The target is a recombinase from Planctomycetia, possibly just one domain of it. The site is mostly helical, with some strand and loop at its edges, and it mixes hydrophobic side chains with charged and polar ones.

Target sequence: MSLKVVLTHLAEYDLMNAGDWYQERAGGGFKFASRVREALEQVGAMPEIHPVVHADVRRGRIRGYPYLFYYRVRTDRVEVIAILHGRRSDDAWEARL

Our binder is a nanobody of 121 residues, which starts as: QVQLQESGGGLVQAGGSLRLSCAASGRSISNFIMGWFRQAPGKEREFVAAITPGRGVTNYADSVKGRFTISRDNAKNTVYLQMNSLKPEDTAVYYCAALDLFRFDGEGLYWGQGTQVTVSS

Modelled complex:
Amino acid sequence: MSLKVVLTHLAEYDLMNAGDWYQERAGGGFKFASRVREALEQVGAMPEIHPVVHADVRRGRIRGYPYLFYYRVRTDRVEVIAILHGRRSDDAWEARL
Amino acid sequence: QVQLQESGGGLVQAGGSLRLSCAASGRSISNFIMGWFRQAPGKEREFVAAITPGRGVTNYADSVKGRFTISRDNAKNTVYLQMNSLKPEDTAVYYCAALDLFRFDGEGLYWGQGTQVTVSS
Repeated sequence: MSLKVVLTHLAEYDLMNAGDWYQERAGGGFKFASRVREALEQVGAMPEIHPVVHADVRRGRIRGYPYLFYYRVRTDRVEVIAILHGRRSDDAWEARL
Repeated sequence: QVQLQESGGGLVQAGGSLRLSCAASGRSISNFIMGWFRQAPGKEREFVAAITPGRGVTNYADSVKGRFTISRDNAKNTVYLQMNSLKPEDTAVYYCAALDLFRFDGEGLYWGQGTQVTVSS
């Protein structure tokens, strides 16, 4: 039984920015977005697959990319709060809590 | 459910131009990355061009850069591929693709049925 995966407005912004960034690079944003889809569909099916890293926030990685995503498991959904380059400080997503 | 219908293919002389259209129905494509792929006989499907939602950042395969232009019209729910300076090597079936950036329930990637482009010498 999978949960619906939703992005916060800030996470949507993160995804669009990263997609645009890779669109200006070899490989393009289509491939990047496909890998994000793969990762998020997985957590929808298996919400607790990734470890908790802070309070109720869990962290996964986008396969083949130096991007991490951060999410919380709610009763009725997985809520993605950030999709950020792994070199970004923890402050970038912690401020959204 | 998104349905994609390509049009504008045909036979054209080398050096000529064609404009492909991909009309989407079922849902708005405003949050989709839209793209064009092509497949020549006996070859794998290859990337041609894509355009992101929002700012509309474009990307092109090296083999078409400078000759092809992708664009989108969200009001018409349509994406276009302007193909100039066509070469026989551009001969292929051209497919429109749509990827929903914000839907993660297995229904986020859609393909059209394709339109034939044939470039003669």

Every structure and every verdict on binding here comes from computation rather than experiment. Residues are numbered sequentially along each chain, not by an antibody scheme.

In the starting model, the binder's CDR2 lies against target D20, Q23 and E24. Binder I33, F37, A97, L99 and L109 gather around target F30, while CDR3 also reaches target L15, M16, R37 and their neighbours. Each candidate makes one replacement in the parent, the best design so far, and is compared with it.

## I33L in CDR1

Does I33L do anything to binding at all? Yes, it is predicted to strengthen it. Isoleucine rests on target F30, whereas leucine meets both G29 and F30. Binder A50 also gains contact with target F30, although binder F102 leaves target L7 and binder G106 loses its backbone hydrogen bond to target E41. Leucine branches farther from the backbone, a shape that may fit this helix surface better. This candidate becomes the parent.

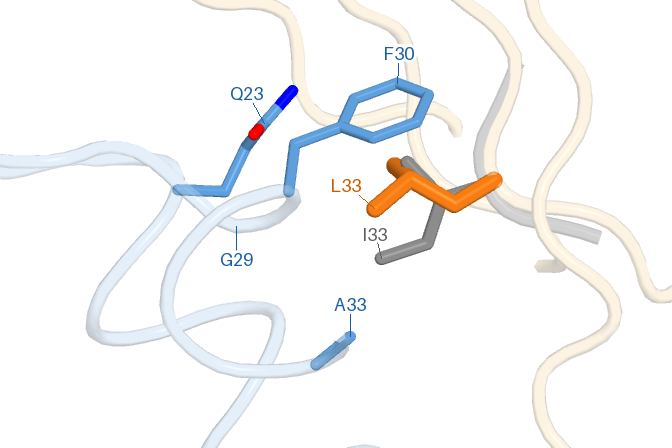
I33L beside target Q23, G29, F30 and A33, with the old side chain gray, the new one orange and target residues blue. In every panel, a dashed line is a polar contact in that particular model; the text follows the consensus of the predictions, so the two can differ.

## F102W in CDR3

Where does F102W belong: stronger binder, weaker binder or no change? A much weaker binder, by prediction. Phenylalanine sits against target E12, L15 and M16, but tryptophan only grazes target K4. The binder shifts, losing CDR2 hydrogen bonds to target D20 and Q23. The larger ring probably does not fit where the smaller one does.

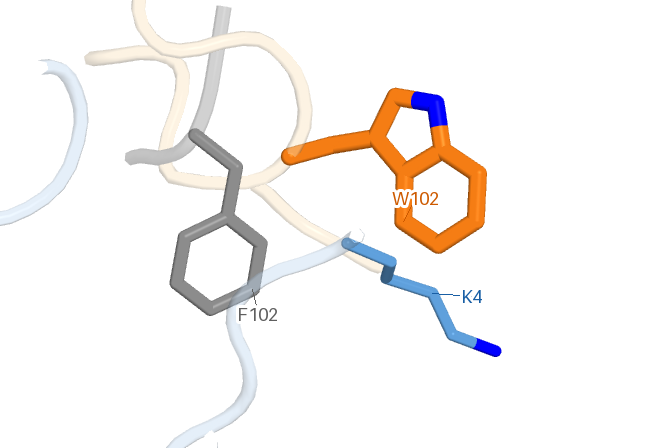
F102W near target K4, with the old binder laid onto the new pose.

## G35K in CDR1

Does G35K strengthen binding to the target? No, predicted binding gets far weaker. The glycine lies just within reach of target F30, and with lysine the binder cannot be placed reliably. We have no new contacts to trust, but a long, charged chain plausibly crowds the space that receives that ring.

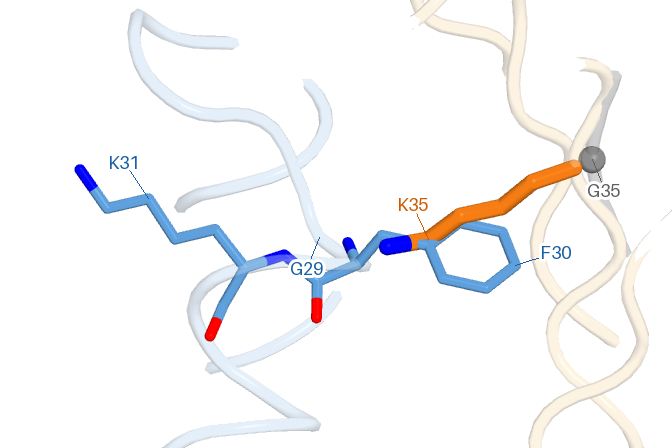
G35K with target G29, F30 and K31, the variant laid onto the earlier design's pose.

## F104G in CDR3

Does F104G hurt binding? Yes, it is predicted to. Phenylalanine covers target V5, L7, R37 and L40, while glycine merely brushes target R37 and E41, and the binder sits differently. Removing the ring likely takes away a hydrophobic anchor.

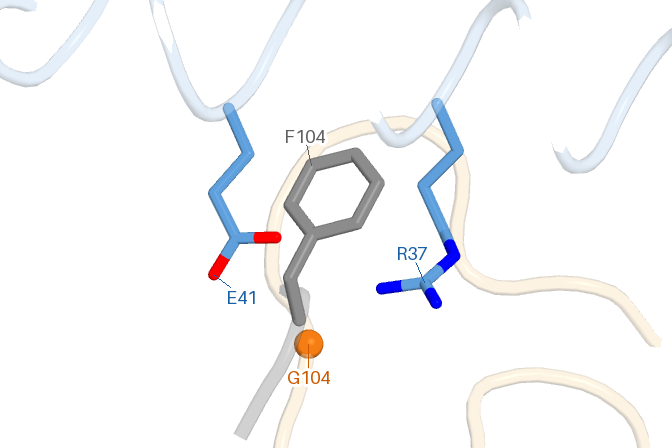
F104G near target R37 and E41, with the old binder laid onto the new pose.

## R103M in CDR3

If we introduce R103M, should the binder improve? No, expect a large decline. Either residue hydrogen-bonds to target R37 through its backbone, and binder G106 now does so too. Farther away, however, binder A50 and T52 lose their hydrogen bonds to target Q23 and D20, respectively. Arginine may help seat the binder indirectly.

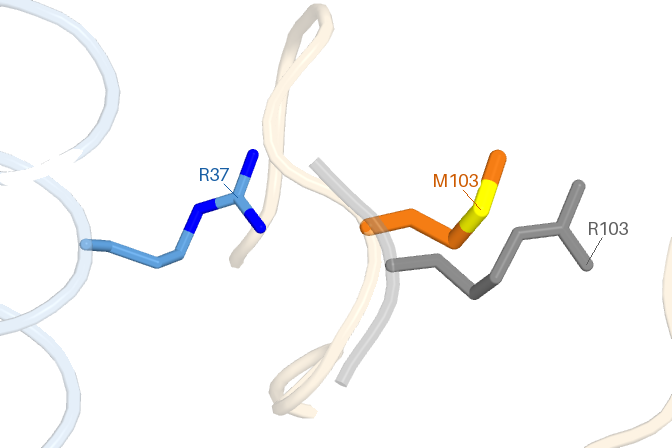
R103M beside target R37.

## G108S in CDR3

Does G108S have any effect on binding? Yes, it greatly weakens it in the model. Glycine scarcely reaches target R37, whereas serine presses against it and forms a hydrogen bond. Those gains do not explain the decline; perhaps the loop needs a backbone shape that glycine adopts more easily.

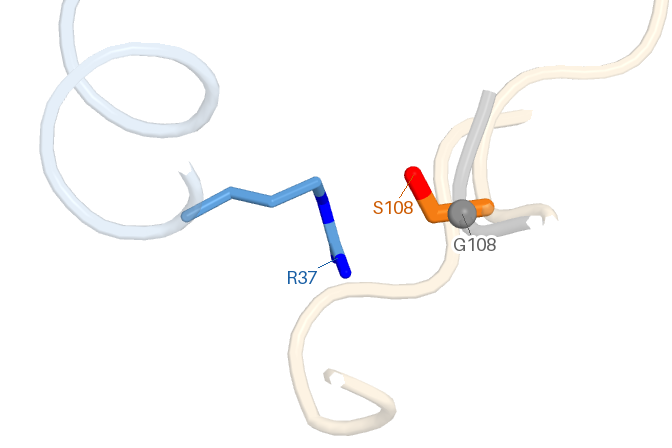
G108S beside target R37.

## F102D in CDR3

Is the F102D candidate stronger, weaker or unchanged? Far weaker, the prediction says. Aspartate gives up the ring's hold on target E12, L15 and M16 and finds no lasting partner. The binder shifts, gaining contacts with target R37 but losing hydrogen bonds to target D20 and Q23. A short, negative side chain seems ill suited to a greasy patch bordered by glutamate.

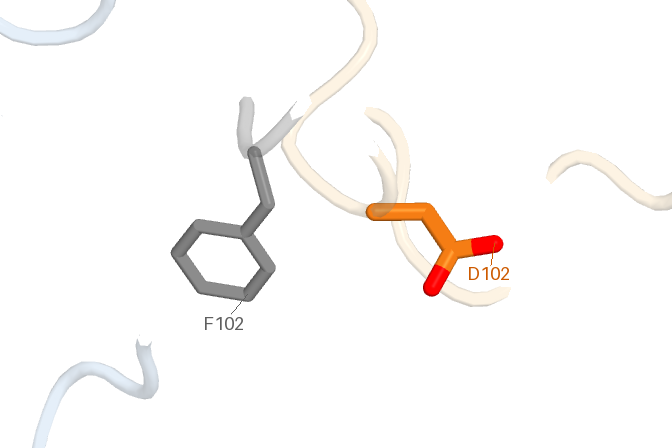
F102D with the old binder laid onto the new pose and no target residue close enough to draw.

## T58N in CDR2

Does T58N tighten the binder's hold? No, computed binding gets much weaker. Threonine only skims target Q23, and asparagine makes no consistent contact. So small a difference hardly explains the result. Threonine's branch next to the backbone may instead support the local shape of CDR2.

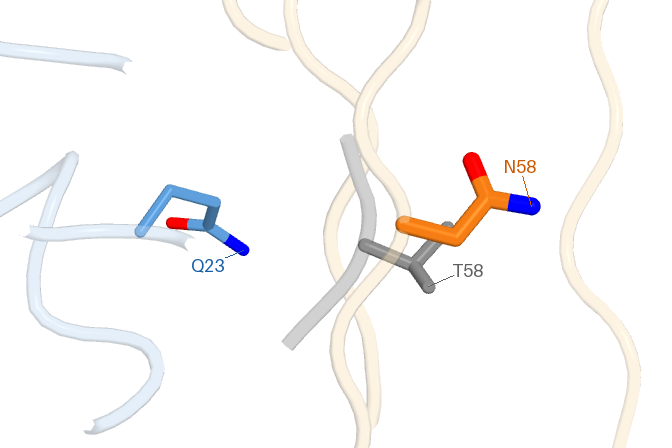
T58N near target Q23.

## D100Y in CDR3

Is D100Y harmful to binding? Yes, the predicted harm is large. Both residues hydrogen-bond to target R37 through the backbone, and binder D105 even gains contact with target K4. The contacts leave this unexplained, though aspartate might matter to the loop's own conformation.

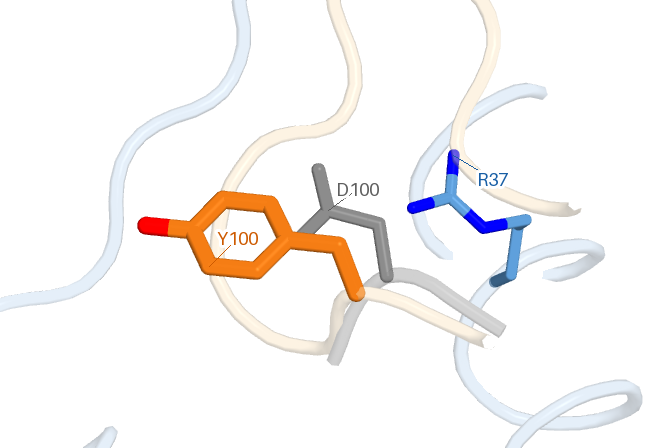
D100Y beside target R37.

## L99M in CDR3

Should we expect a better binder from L99M? Yes, improvement is expected. Leucine lies against target F30 and A33; methionine keeps both and adds S34. Its longer, flexible chain appears to follow the helix farther while preserving the hydrophobic contact. This candidate becomes the parent, carrying I33L and L99M.

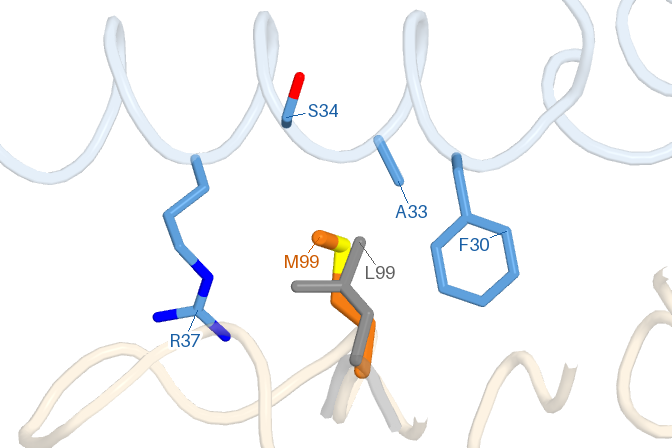
L99M with target F30, A33, S34 and R37.

## L33A in CDR1

Does L33A change binding at all? Yes, it sharply weakens predicted binding. Alanine still meets target F30 but loses leucine's contact with G29. Elsewhere, binder V57 comes off target D20, while binder G106 gains a backbone hydrogen bond to target E41. A lone methyl group probably leaves the space against the helix underfilled.

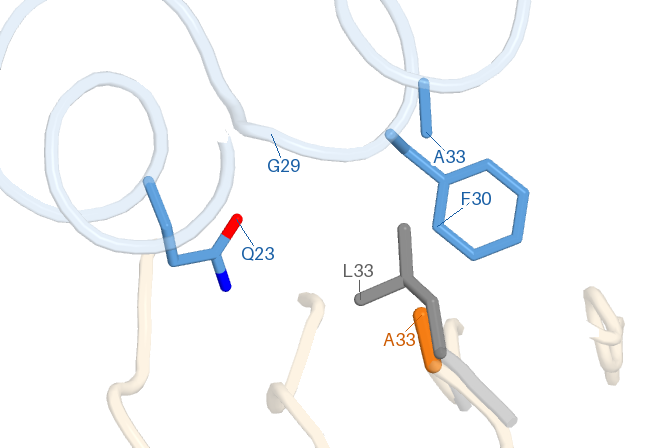
L33A with target Q23, G29, F30 and A33.

## P53I in CDR2

Which bin takes P53I: stronger, weaker or no change? Weaker, by a wide computed margin. Proline lightly touches target M16 and D20. Isoleucine settles against M16, but binder V57 loses its backbone hydrogen bond to target Q23. Proline's rigidity may be worth more to this loop than the added hydrophobic contact.

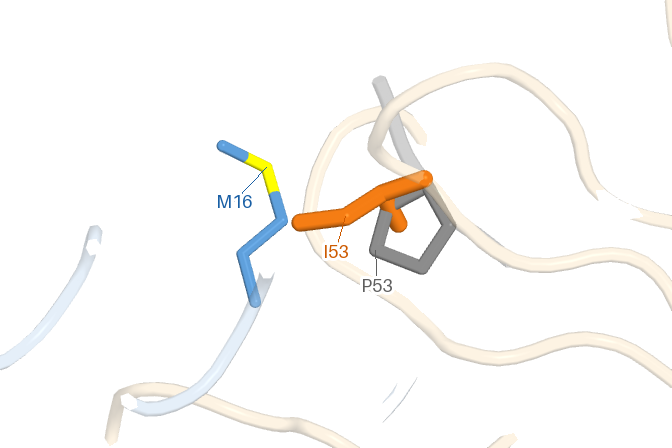
P53I beside target M16.

## L101V in CDR3

Does L101V strengthen binding? No, predicted binding stays about the same. Leucine only grazes target L15 and A33, and valine grazes L15 alone. Elsewhere, CDR3 gains backbone hydrogen bonds to target R37 and E41 and loses some packing against target F30 and S34. The side chain seems peripheral in this parent, and the other changes may cancel. The replacement is not kept.

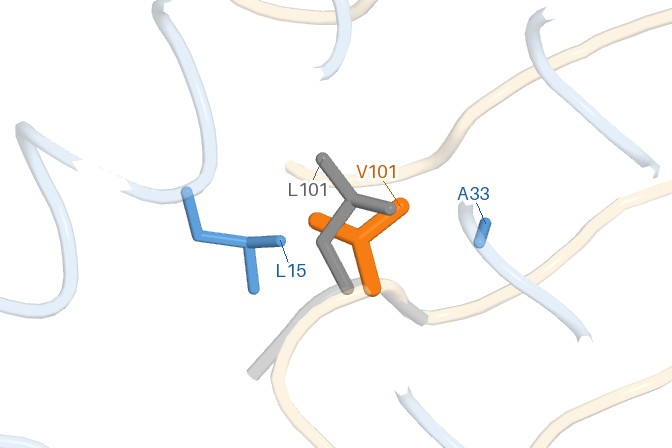
L101V near target L15 and A33.

## G106L in CDR3

Does G106L cost the binder anything? Yes, modelled binding weakens. Glycine sits at the fringe of target R37 and E41. Leucine makes a backbone hydrogen bond to R37, and binder M99 also reaches that arginine. The added contacts do not account for the loss, which may reflect reduced freedom in the loop.

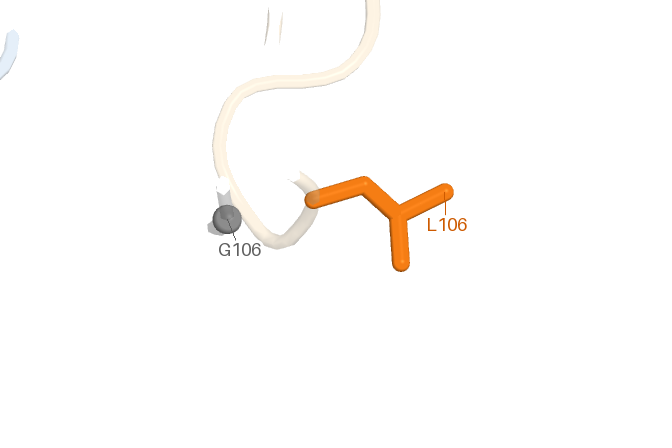
G106L, with no target residue close enough to draw.

## T58Y in CDR2

Would T58Y improve the binder? No, expect a steep decline. Threonine makes glancing contact with target Q23 and E24, and tyrosine with Q23 only. Binder F47 gains contact with target G27, and binder N59 bonds to the backbone of target E24, but binder V57 loses its backbone hydrogen bond to target Q23. As with asparagine, losing threonine may disturb the shape of CDR2.

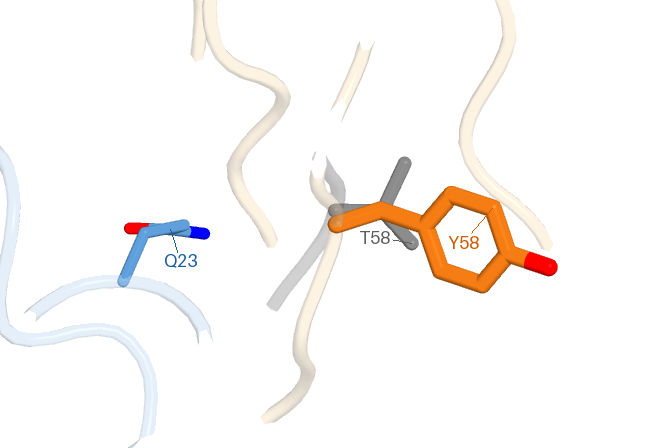
T58Y near target Q23.

## N59Q in CDR2

Does N59Q make any difference to binding? Yes, it is predicted to weaken it. Both amides hydrogen-bond to the backbone of target Q23 and lie against that residue, and glutamine also reaches target G28. The contacts offer no clear cause, although a longer chain may be costlier to hold in place for the same bond.

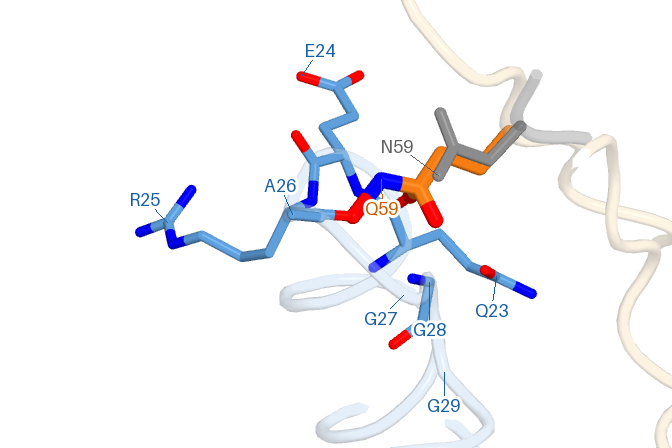
N59Q alongside the target stretch from Q23 to G29.

## F102L in CDR3

How would you sort F102L: stronger, weaker or unchanged? Weaker, according to the model. Leucine keeps target E12 and M16 but misses L15. Binder F104 also leaves target V5 and binder L109 leaves target F30, though binder R55 gains contact with target D20. Hydrophobicity alone apparently cannot stand in for the flat ring.

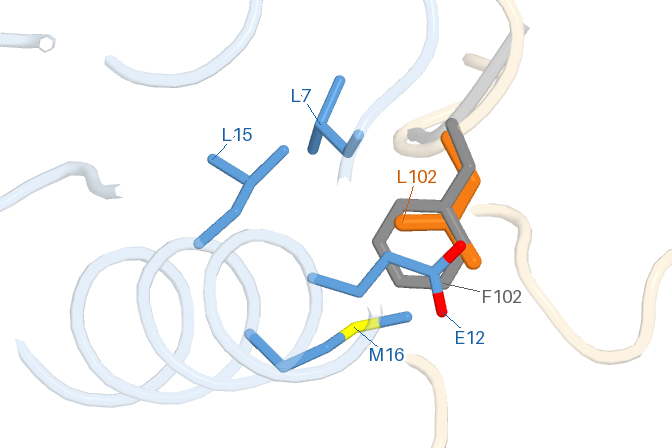
F102L with target L7, E12, L15 and M16.

## F102M in CDR3

Does F102M make binding stronger? No, it is predicted to get far weaker. Like leucine, methionine retains target E12 and M16 and loses L15, and binder F104 again leaves target V5. New contacts elsewhere with target G27 and R37 do not make up the difference. Taken together, the replacements here suggest a patch matched to phenylalanine's size and shape.

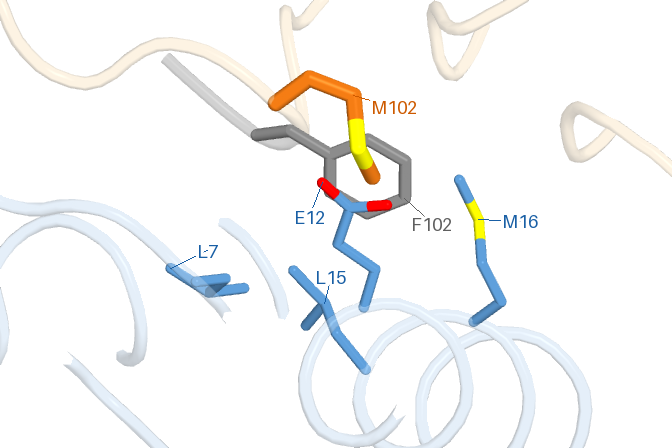
F102M with target L7, E12, L15 and M16.

## L33I in CDR1

Does L33I hurt binding? Yes, restoring the starting residue lowers predicted binding. With binder M99 present, both isomers contact target G29 and F30, so reaching G29 cannot by itself explain leucine's advantage. The difference more likely lies in where the side chain branches and how comfortably it fits.

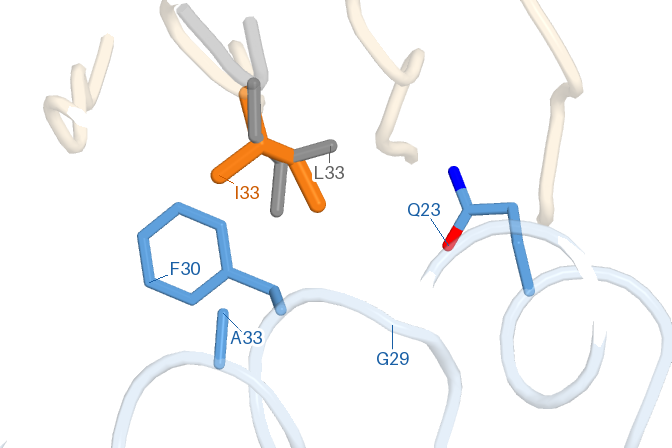
L33I with target Q23, G29, F30 and A33.

## The resulting design

The best design carries I33L and L99M. It is predicted to bind far better than the starting nanobody, and its interface is modelled with confidence.

Its sequence is: QVQLQESGGGLVQAGGSLRLSCAASGRSISNFLMGWFRQAPGKEREFVAAITPGRGVTNYADSVKGRFTISRDNAKNTVYLQMNSLKPEDTAVYYCAAMDLFRFDGEGLYWGQGTQVTVSS

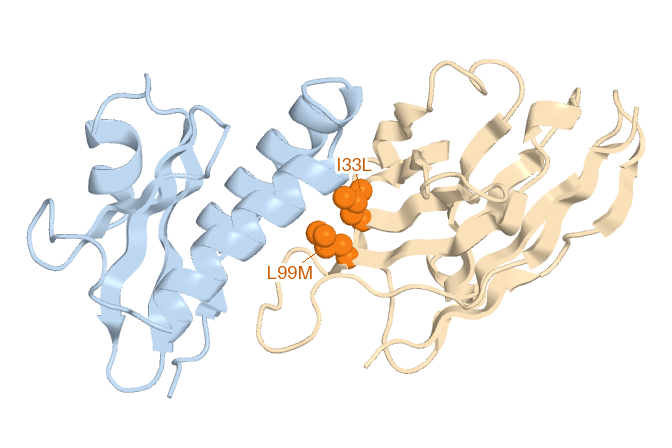
The whole final complex, with the target pale blue, the binder pale orange and the side chains that differ from the start as orange spheres.

So what does this target want from a binder? Around target F30, the predictions favor a close hydrophobic lining made of binder L33, F37, A50, A97, M99 and L109. Leucine is preferred to isoleucine or alanine at binder position 33, methionine to leucine at 99, and glycine to lysine at nearby 35.

They also favor phenylalanine at binder position 102, against target E12, L15 and M16, and at 104, against target V5, L7, R37 and L40. The larger, aliphatic and acidic replacements tried at 102 all fare worse, as does removing the ring at 104.

For the polar contacts, the favored arrangement has binder T52 hydrogen-bonded to target D20, binder A50, V57 and N59 to target Q23, and the backbone of binder D100 and R103 to target R37. The shorter amide is preferred at 59, and the side chains at 100 and 103 seem to matter even though the backbone makes those bonds.

Finally, the predictions favor keeping binder P53, T58, G106 and G108, which hardly touch the target but may shape the loops. Avoid trading such residues away merely to add a contact, because on this surface an extra contact often comes with weaker predicted binding.